Side-chain swaps in a minibinder against a WD repeat protein

A methionine in a strand near the end of the chain, with glycines and small polar residues nearby, marks the site considered here. The target was a WD domain-containing, G-beta repeat-containing protein from Candidatus Kentron sp. DK, possibly a single domain of it, and the binder had 68 residues. All structures and binding effects here were computed, and none should be taken as an experimental result.

Target: MANGQEIRTFQGYFDWVYSVAFAPDGRTALSGSRDKTLTLWDVASGEEIQTLRGHSNFVVSVAFSPDGQRAASGDVDGMMILWGEE

Starting binder: SFKQYKMKLTFEEVQKAINEISKTTDKEDPSFIEFMTALLAFMVSVDENGKGTFTHTFKGKTFTFKFD

Predicted structure:
């Protein structure tokens, strides 16, 4: 255990989420959902940082690039979207 | 913040393979989800690094993609 803060909850995580990926530095996580969106999470606080929209169906797969600056997502129709920092 | 962008590399062969599989597979099949997740990780890594090799077996068929 590194410190006294723990990841608490990702609201809606267990009921709607198909996949989770942690960024390489462990500070953020990305989840894919039945609501056709991805959510970027702050791991330490468990709070949502951003919602990523673009898929037309359930987002079932997510992944981060090795440097954490990019991510990819896939939905049940095989659509794949690449995401990156501005 | 994260925004959509076009990949620097073209993954047409990969996209075709996933599209074909998704049409004949249960949408929530765990092994399809695992395959897609591994493939997405490969794609973002290759797009960043410019090269890589992916091999994954799904339902008895082996898929190999290489960029160099």
């Amino acid at each position: 255990m590194a410190n006294g803060q723990e990841i608490r909850t990702f609201q809606g995580y267990f009921d709607w989420v198909y996949s989770v990926a942690f960024a390489p530095d462990g500070r953020t996580a990305l989840s894919g959902s039945r609501d056709k969106t991805l959510t970027l999470w702050d791991v330490a606080s468990g709070e949502e940082i951003q919602t990523l929209r673009g898929h037309s169906n359930f987002v079932v797969s997510v992944a981060f690039s090795p440097d954490g600056q990019r991510a990819a997502s896939g939905d049940v129709d095989g659509m794949m979207i690449l995401w990156g920092e501005e | 913040s994260f925004k959509q962008y076009k990949m620097k590399l073209t993954f047409e062969e990969v996209q075709k393979a996933i599209n074909e599989i998704s049409k004949t597979t249960d949408k929530e099949d765990p092994s399809f989800i695992e395959f897609m997740t591994a493939l997405l990780a490969f794609m973002v890594s290759v797009d960043e690094n410019g090269k890589g090799t992916f091999t994954h077996t799904f339902k008895g068929k082996t898929f190999t993609f290489k960029f160099d």

The binder's first strand paired with the target's C-terminal end, inserting Phe2 among the target's Leu52, Phe64 and Trp83. Its first helix met the target's Met80, while its second ran from the target's Ser61 to Arg70. Each round altered the incumbent, the best design so far, and was compared with it.

The first round combined Ser22Ala, Glu28Asp, Met36Phe and Leu40Gln, and predicted binding was weaker, with no reliable pose. Binder Leu40 had rested on the target's Ala72 and Met80, where a polar amide would plausibly fit poorly. Shortening Glu28 also endangered its hydrogen bond to the target's Tyr18. The starting design remained the incumbent.

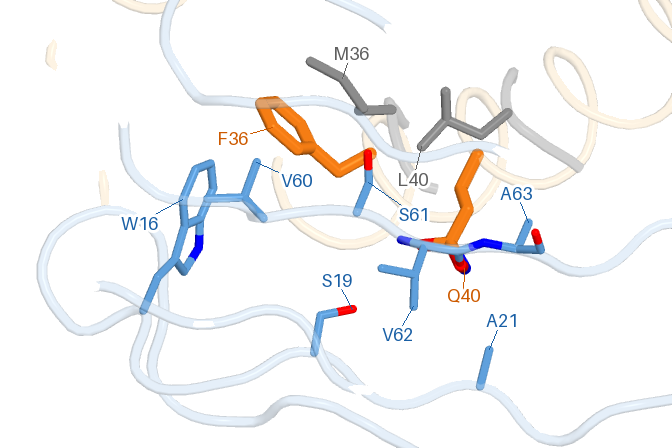
Leu40Gln and Met36Phe near the target's Val60, Ser61 and Val62, with old side chains gray, new ones orange and target residues blue. Dashes in these pictures mark polar contacts in a single prediction; the text counts only contacts that most of the models share.

Asn19Lys, Met36Phe and Phe67Ile together were predicted to be beneficial, and all were kept. Met36 had touched the target's Ser61 and Gly74; phenylalanine also reached Val60, Gly78 and Met80. Glycines leave backbone exposed for a flat ring to cover, making this swap the likeliest contributor. Position 19 still only grazed the target, and position 67 had no lasting contact.

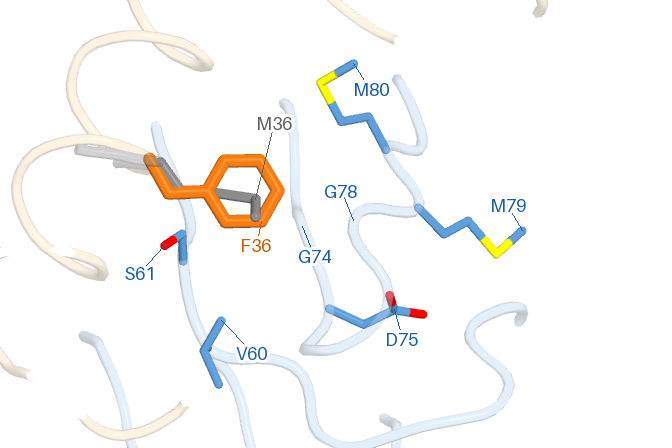
Met36Phe beside the target's Val60, Ser61, Gly74, Gly78 and Met80.

With Thr10Lys and Glu48Asp, predicted binding was much stronger, giving a new incumbent. Glu48 had lain against the target's like-charged Asp67, whereas the shorter aspartate formed a salt bridge with Arg70, apparently trading repulsion for attraction. Lys10 made no steady contact, but binder Gln15 gained a hydrogen bond to the backbone of the target's Met80. The two swaps' shares could not be separated.

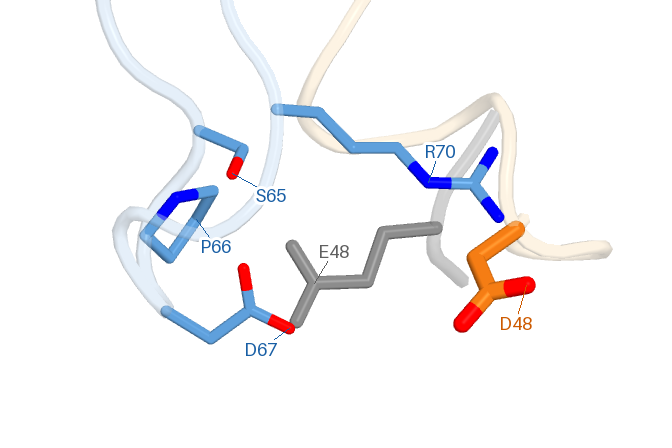
Glu48Asp with the target's Asp67 and Arg70.

A variant carrying Lys3His, Val44Leu and Phe63Tyr was expected to be a weaker binder and was discarded. His3 preserved the strand pairing, and position 63 stayed clear of the target. Leu44 extended valine's contacts to the target's Ala63, Phe64 and Arg70, but binder Gln15 and Ser22 lost hydrogen bonds to the backbone of the target's Met80 and Asp77, respectively. Those losses may have outweighed the added packing.

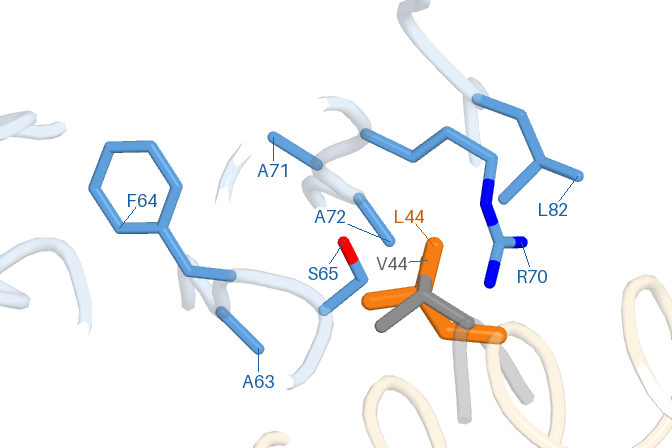
Val44Leu among the target's Ala63, Phe64, Ser65 and Arg70.

Next came Lys3His, Ser22Ala, Lys27Ala and Met43Val, which were predicted to be beneficial and entered the incumbent. His3 kept its backbone bond to the target's Gly84. The alanines gave up a hydrogen bond and a salt bridge to the target's Asp77, and Val43 only brushed Met80. Binder Glu28 gained contact with the target's Phe58, but the contacts did not readily explain the improvement.

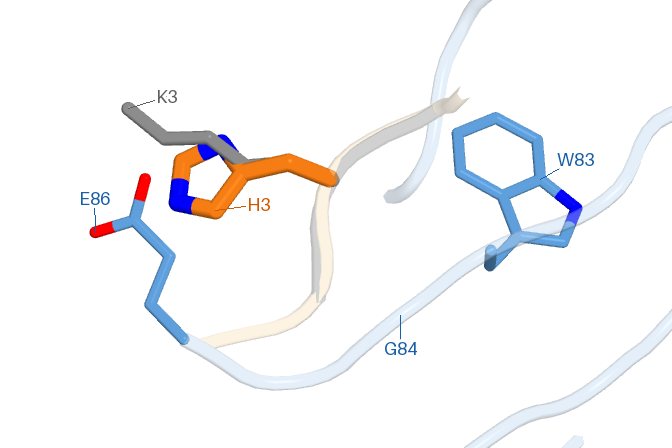
Lys3His alongside the target's Trp83, Gly84 and Glu86.

Tyr5Phe with Val44Ile gave weaker predicted binding, and neither was retained. Without its hydroxyl, residue 5 kept its backbone bond to the target's Leu82 but left Arg70 and Trp83. Ile44 gained the target's Ala63 and Ala72 while also leaving Arg70. Reduced packing around that arginine was a possible cause.

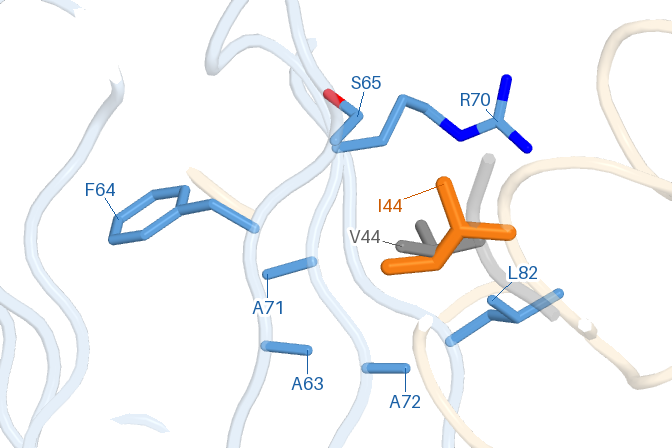
Val44Ile near the target's Ala63, Ser65, Arg70 and Ala72.

The combination of Lys19Ile, Thr37Pro and Leu40Tyr was predicted to be strongly deleterious, and no pose could be trusted. Proline removed the hydroxyl that bonded to the target's Ser61 and probably strained the second helix. Tyrosine may have been too bulky for leucine's place against the target's Ala72 and Met80. The incumbent stood.

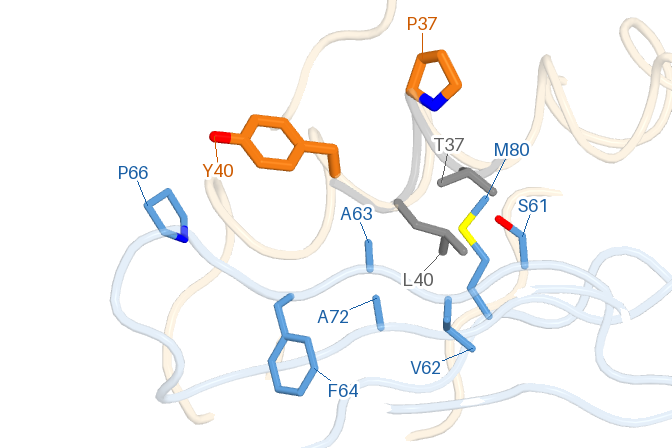
Leu40Tyr and Thr37Pro by the target's Ser61, Ala72 and Met80.

Ser1Asn, Glu28Leu and Phe36Thr yielded much weaker predicted binding and were dropped. Thr36 hydrogen-bonded to the target's Ser61 but abandoned Gly74, Gly78 and Met80, suggesting that a polar bond was poor compensation for the ring. Leu28 could not hydrogen-bond to the target's Tyr18, and Asn1 lost the backbone pairing with Glu86.

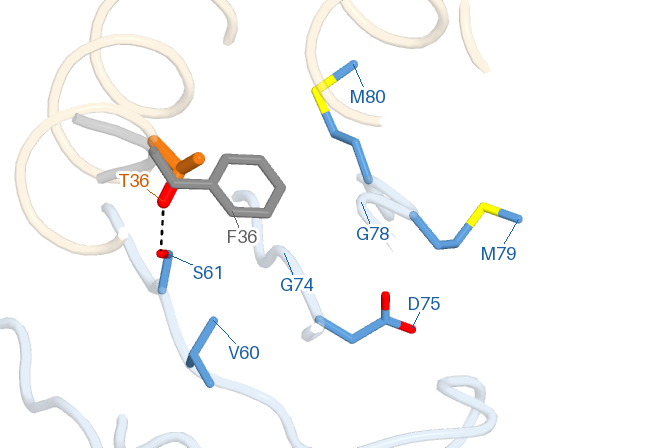
Phe36Thr facing the target's Ser61, Gly74, Gly78 and Met80.

Another round introduced Glu28Ile, Ile33His, Thr37Tyr and Val44Asp. This design was expected to be a far weaker binder, lacked a dependable pose and was set aside. Ile33 had lain on the target's Tyr18 and Val60, and Val44 against Ala71, so polar replacements probably suited neither spot. The side chains that bonded to the target's Tyr18 and Ser61 were gone too.

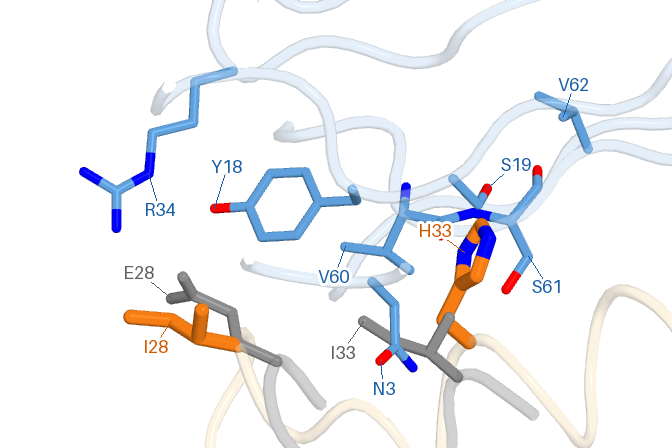
Ile33His and Glu28Ile, overlaid on the earlier pose, near the target's Tyr18, Val60 and Ser61.

His3Asn, Glu28Pro and Asp48Glu were together predicted to be neutral, leaving the incumbent in place. Asn3 added a hydrogen bond to the target's Glu86, while Pro28 touched Tyr18 without bonding to it. Glu48 lost the bridge to the target's Arg70 and returned to Asp67. Gains may have offset losses, but evidently neither the Tyr18 bond nor this salt bridge was indispensable in the model.

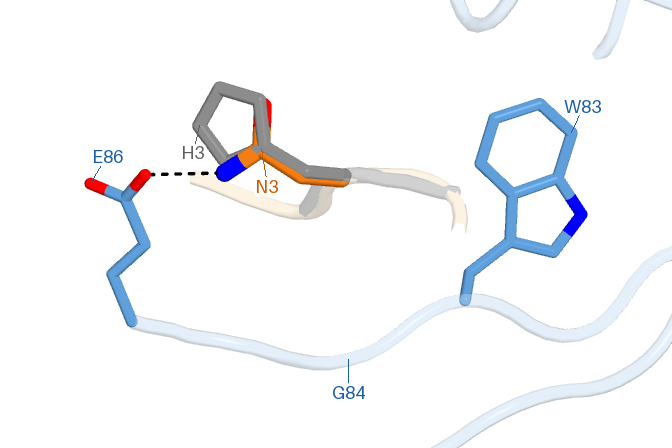
His3Asn next to the target's Gly84 and Glu86.

After Leu39Val and Val44Leu, predicted binding was essentially unchanged, and the incumbent stayed. Val39 scarcely reached the target's Met80. Leu44 again spread onto the target's Ala63 and Phe64, while binder Ile18 and Ser45 lost their contacts with Met80 and Pro66, respectively. Extra bulk at position 44 seemed to redistribute packing without improving it.

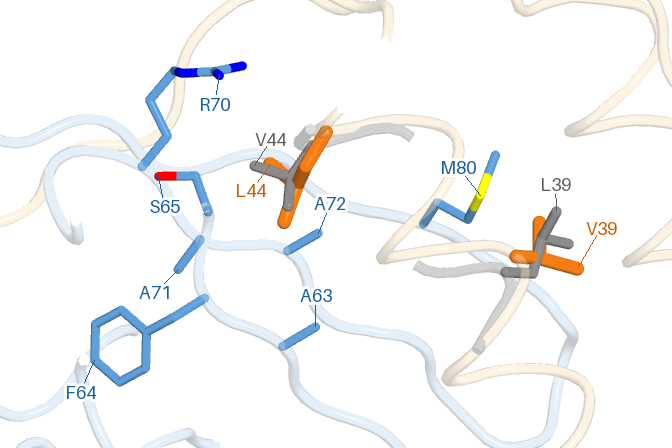
Val44Leu and Leu39Val with the target's Ala63, Phe64, Arg70 and Met80.

The pair Lys19Leu and Phe36Asn was predicted to be highly deleterious and was not adopted. Leu19 maintained lysine's contacts with the target's Gly78 and Met79, but Asn36 retained only Ser61. As with threonine, a small polar residue left the glycine-rich patch uncovered, the most plausible source of the loss.

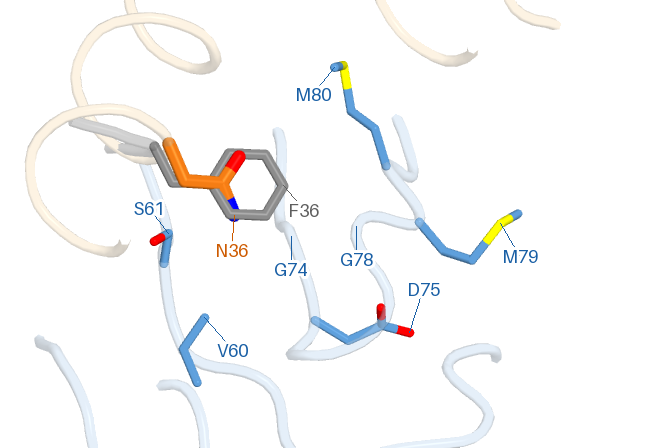
Phe36Asn opposite the target's Ser61, Gly74, Gly78 and Met80.

With Phe2Trp, Ile18Phe, Glu34Asp and Phe36Lys, predicted binding was far weaker and the pose uncertain, so the incumbent held. Larger rings may have crowded Phe2's pocket and Ile18's place on the target's Met80, while lysine put a charge where the Phe36 ring had lain. Glu34 had made no steady contact.

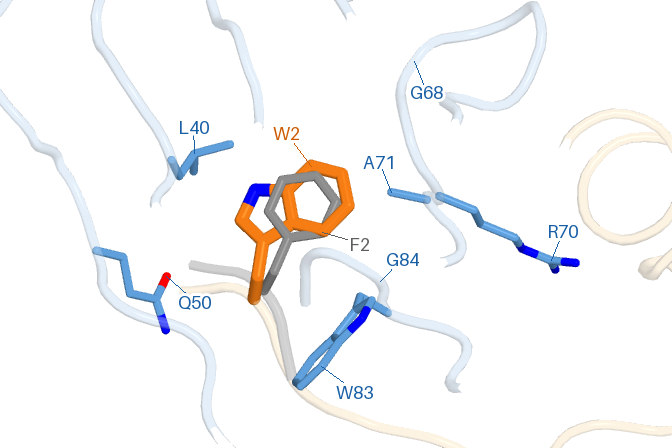
Phe2Trp among the target's Leu40, Arg70 and Trp83.

Phe2Ser, Gln15Leu and Glu34Tyr produced a design expected to be a much weaker binder, which was rejected. Ser2 hydrogen-bonded to the target's Glu85 but vacated the hydrophobic pocket of its Leu40, Leu52, Phe64 and Trp83. Leu15 lacked the amide that had bonded to the backbone of the target's Gly78 and Met80. Either loss could have been costly; Tyr34 stayed off the interface.

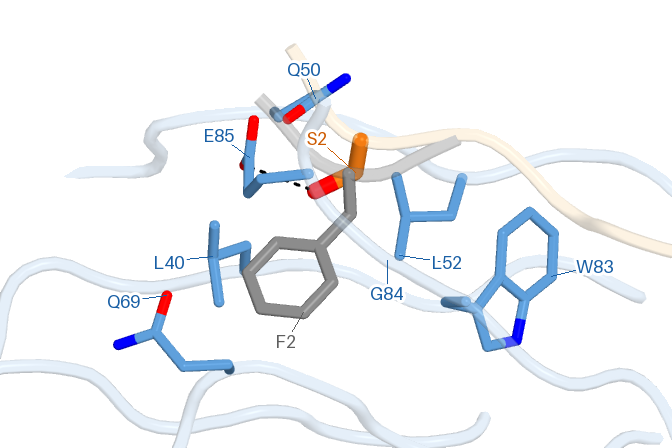
Phe2Ser near the target's Leu40, Leu52, Trp83 and Glu85.

For Gln4His, Gln15Asn and Ile33Val, predicted binding was much weaker, and the incumbent was retained. His4 still lay on the target's Ile81 and Trp83, but Val33 lost Tyr18. Asn15 kept an amide yet lost the bonds to the target's Gly78 and Met80, suggesting that glutamine's reach mattered as well as its chemistry.

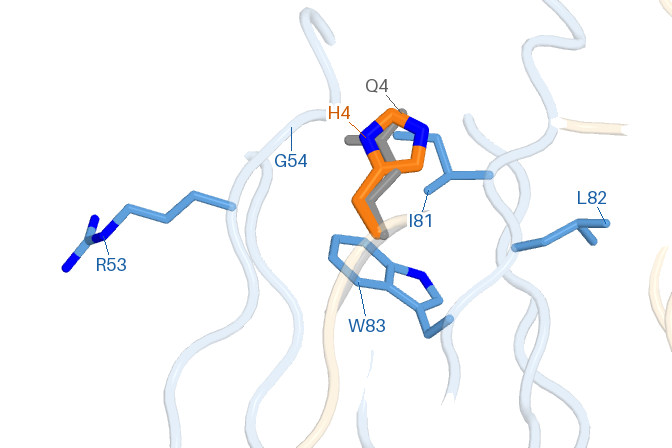
Gln4His against the target's Ile81 and Trp83.

Met7Tyr, Ile18Trp, Ala41Tyr and Val43Ala were predicted to be severely deleterious, with no credible pose, and were not carried forward. Met7, Ile18 and, lightly, Val43 had surrounded the target's Met80, while Ala41 had skimmed Ala63. Aromatic bulk in these spaces may have prevented the helices from settling.

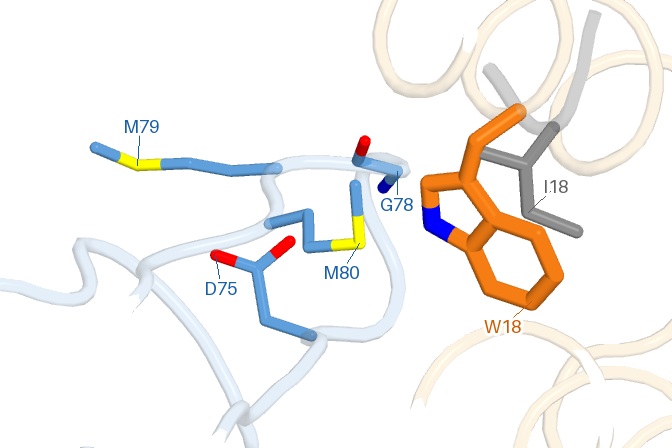
Ile18Trp beside the target's Gly78, Met79 and Met80.

The best design overall was the incumbent from round five, with a confidently modelled interface and much stronger predicted binding than the start. It carried Lys3His, Thr10Lys, Asn19Lys, Ser22Ala, Lys27Ala, Met36Phe, Met43Val, Glu48Asp and Phe67Ile.

Final binder: SFHQYKMKLKFEEVQKAIKEIAKTTDAEDPSFIEFFTALLAFVVSVDDNGKGTFTHTFKGKTFTFKID

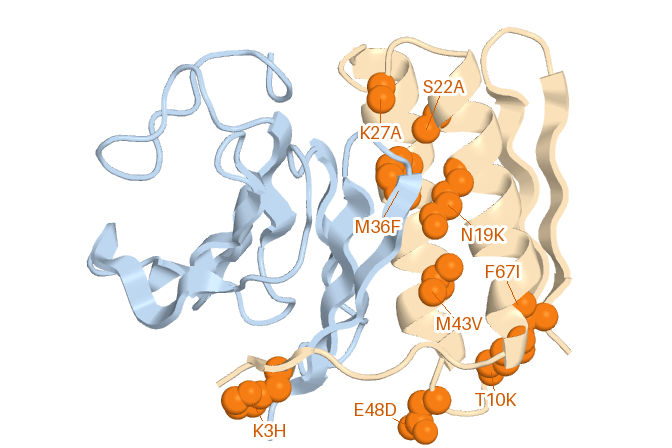
The final complex, with the target pale blue, the binder pale orange and side chains that differ from the start as orange spheres.

Because swaps always came in groups, preferences at single positions remained inferences. The predictions favored a paired N-terminal strand with Phe2 in the target's hydrophobic pocket and Tyr5 against its Arg70. Around the target's Met80, they favored Phe36 over the neighboring glycines, Gln15 reaching the backbone, and moderately sized nonpolar residues at binder positions 7, 18 and 40. Ile33 and Thr37 suited the surface around the target's Ser61, while Val44 and aspartates at 47 and 48 suited that around Arg70. Binder positions 3, 28 and 48 showed some tolerance. The changes to avoid, by these predictions, were polar residues at binder positions 2, 36, 40 and 44, shortening or removing the amide side chain at 15, proline in the second helix, and large rings where smaller side chains already fitted.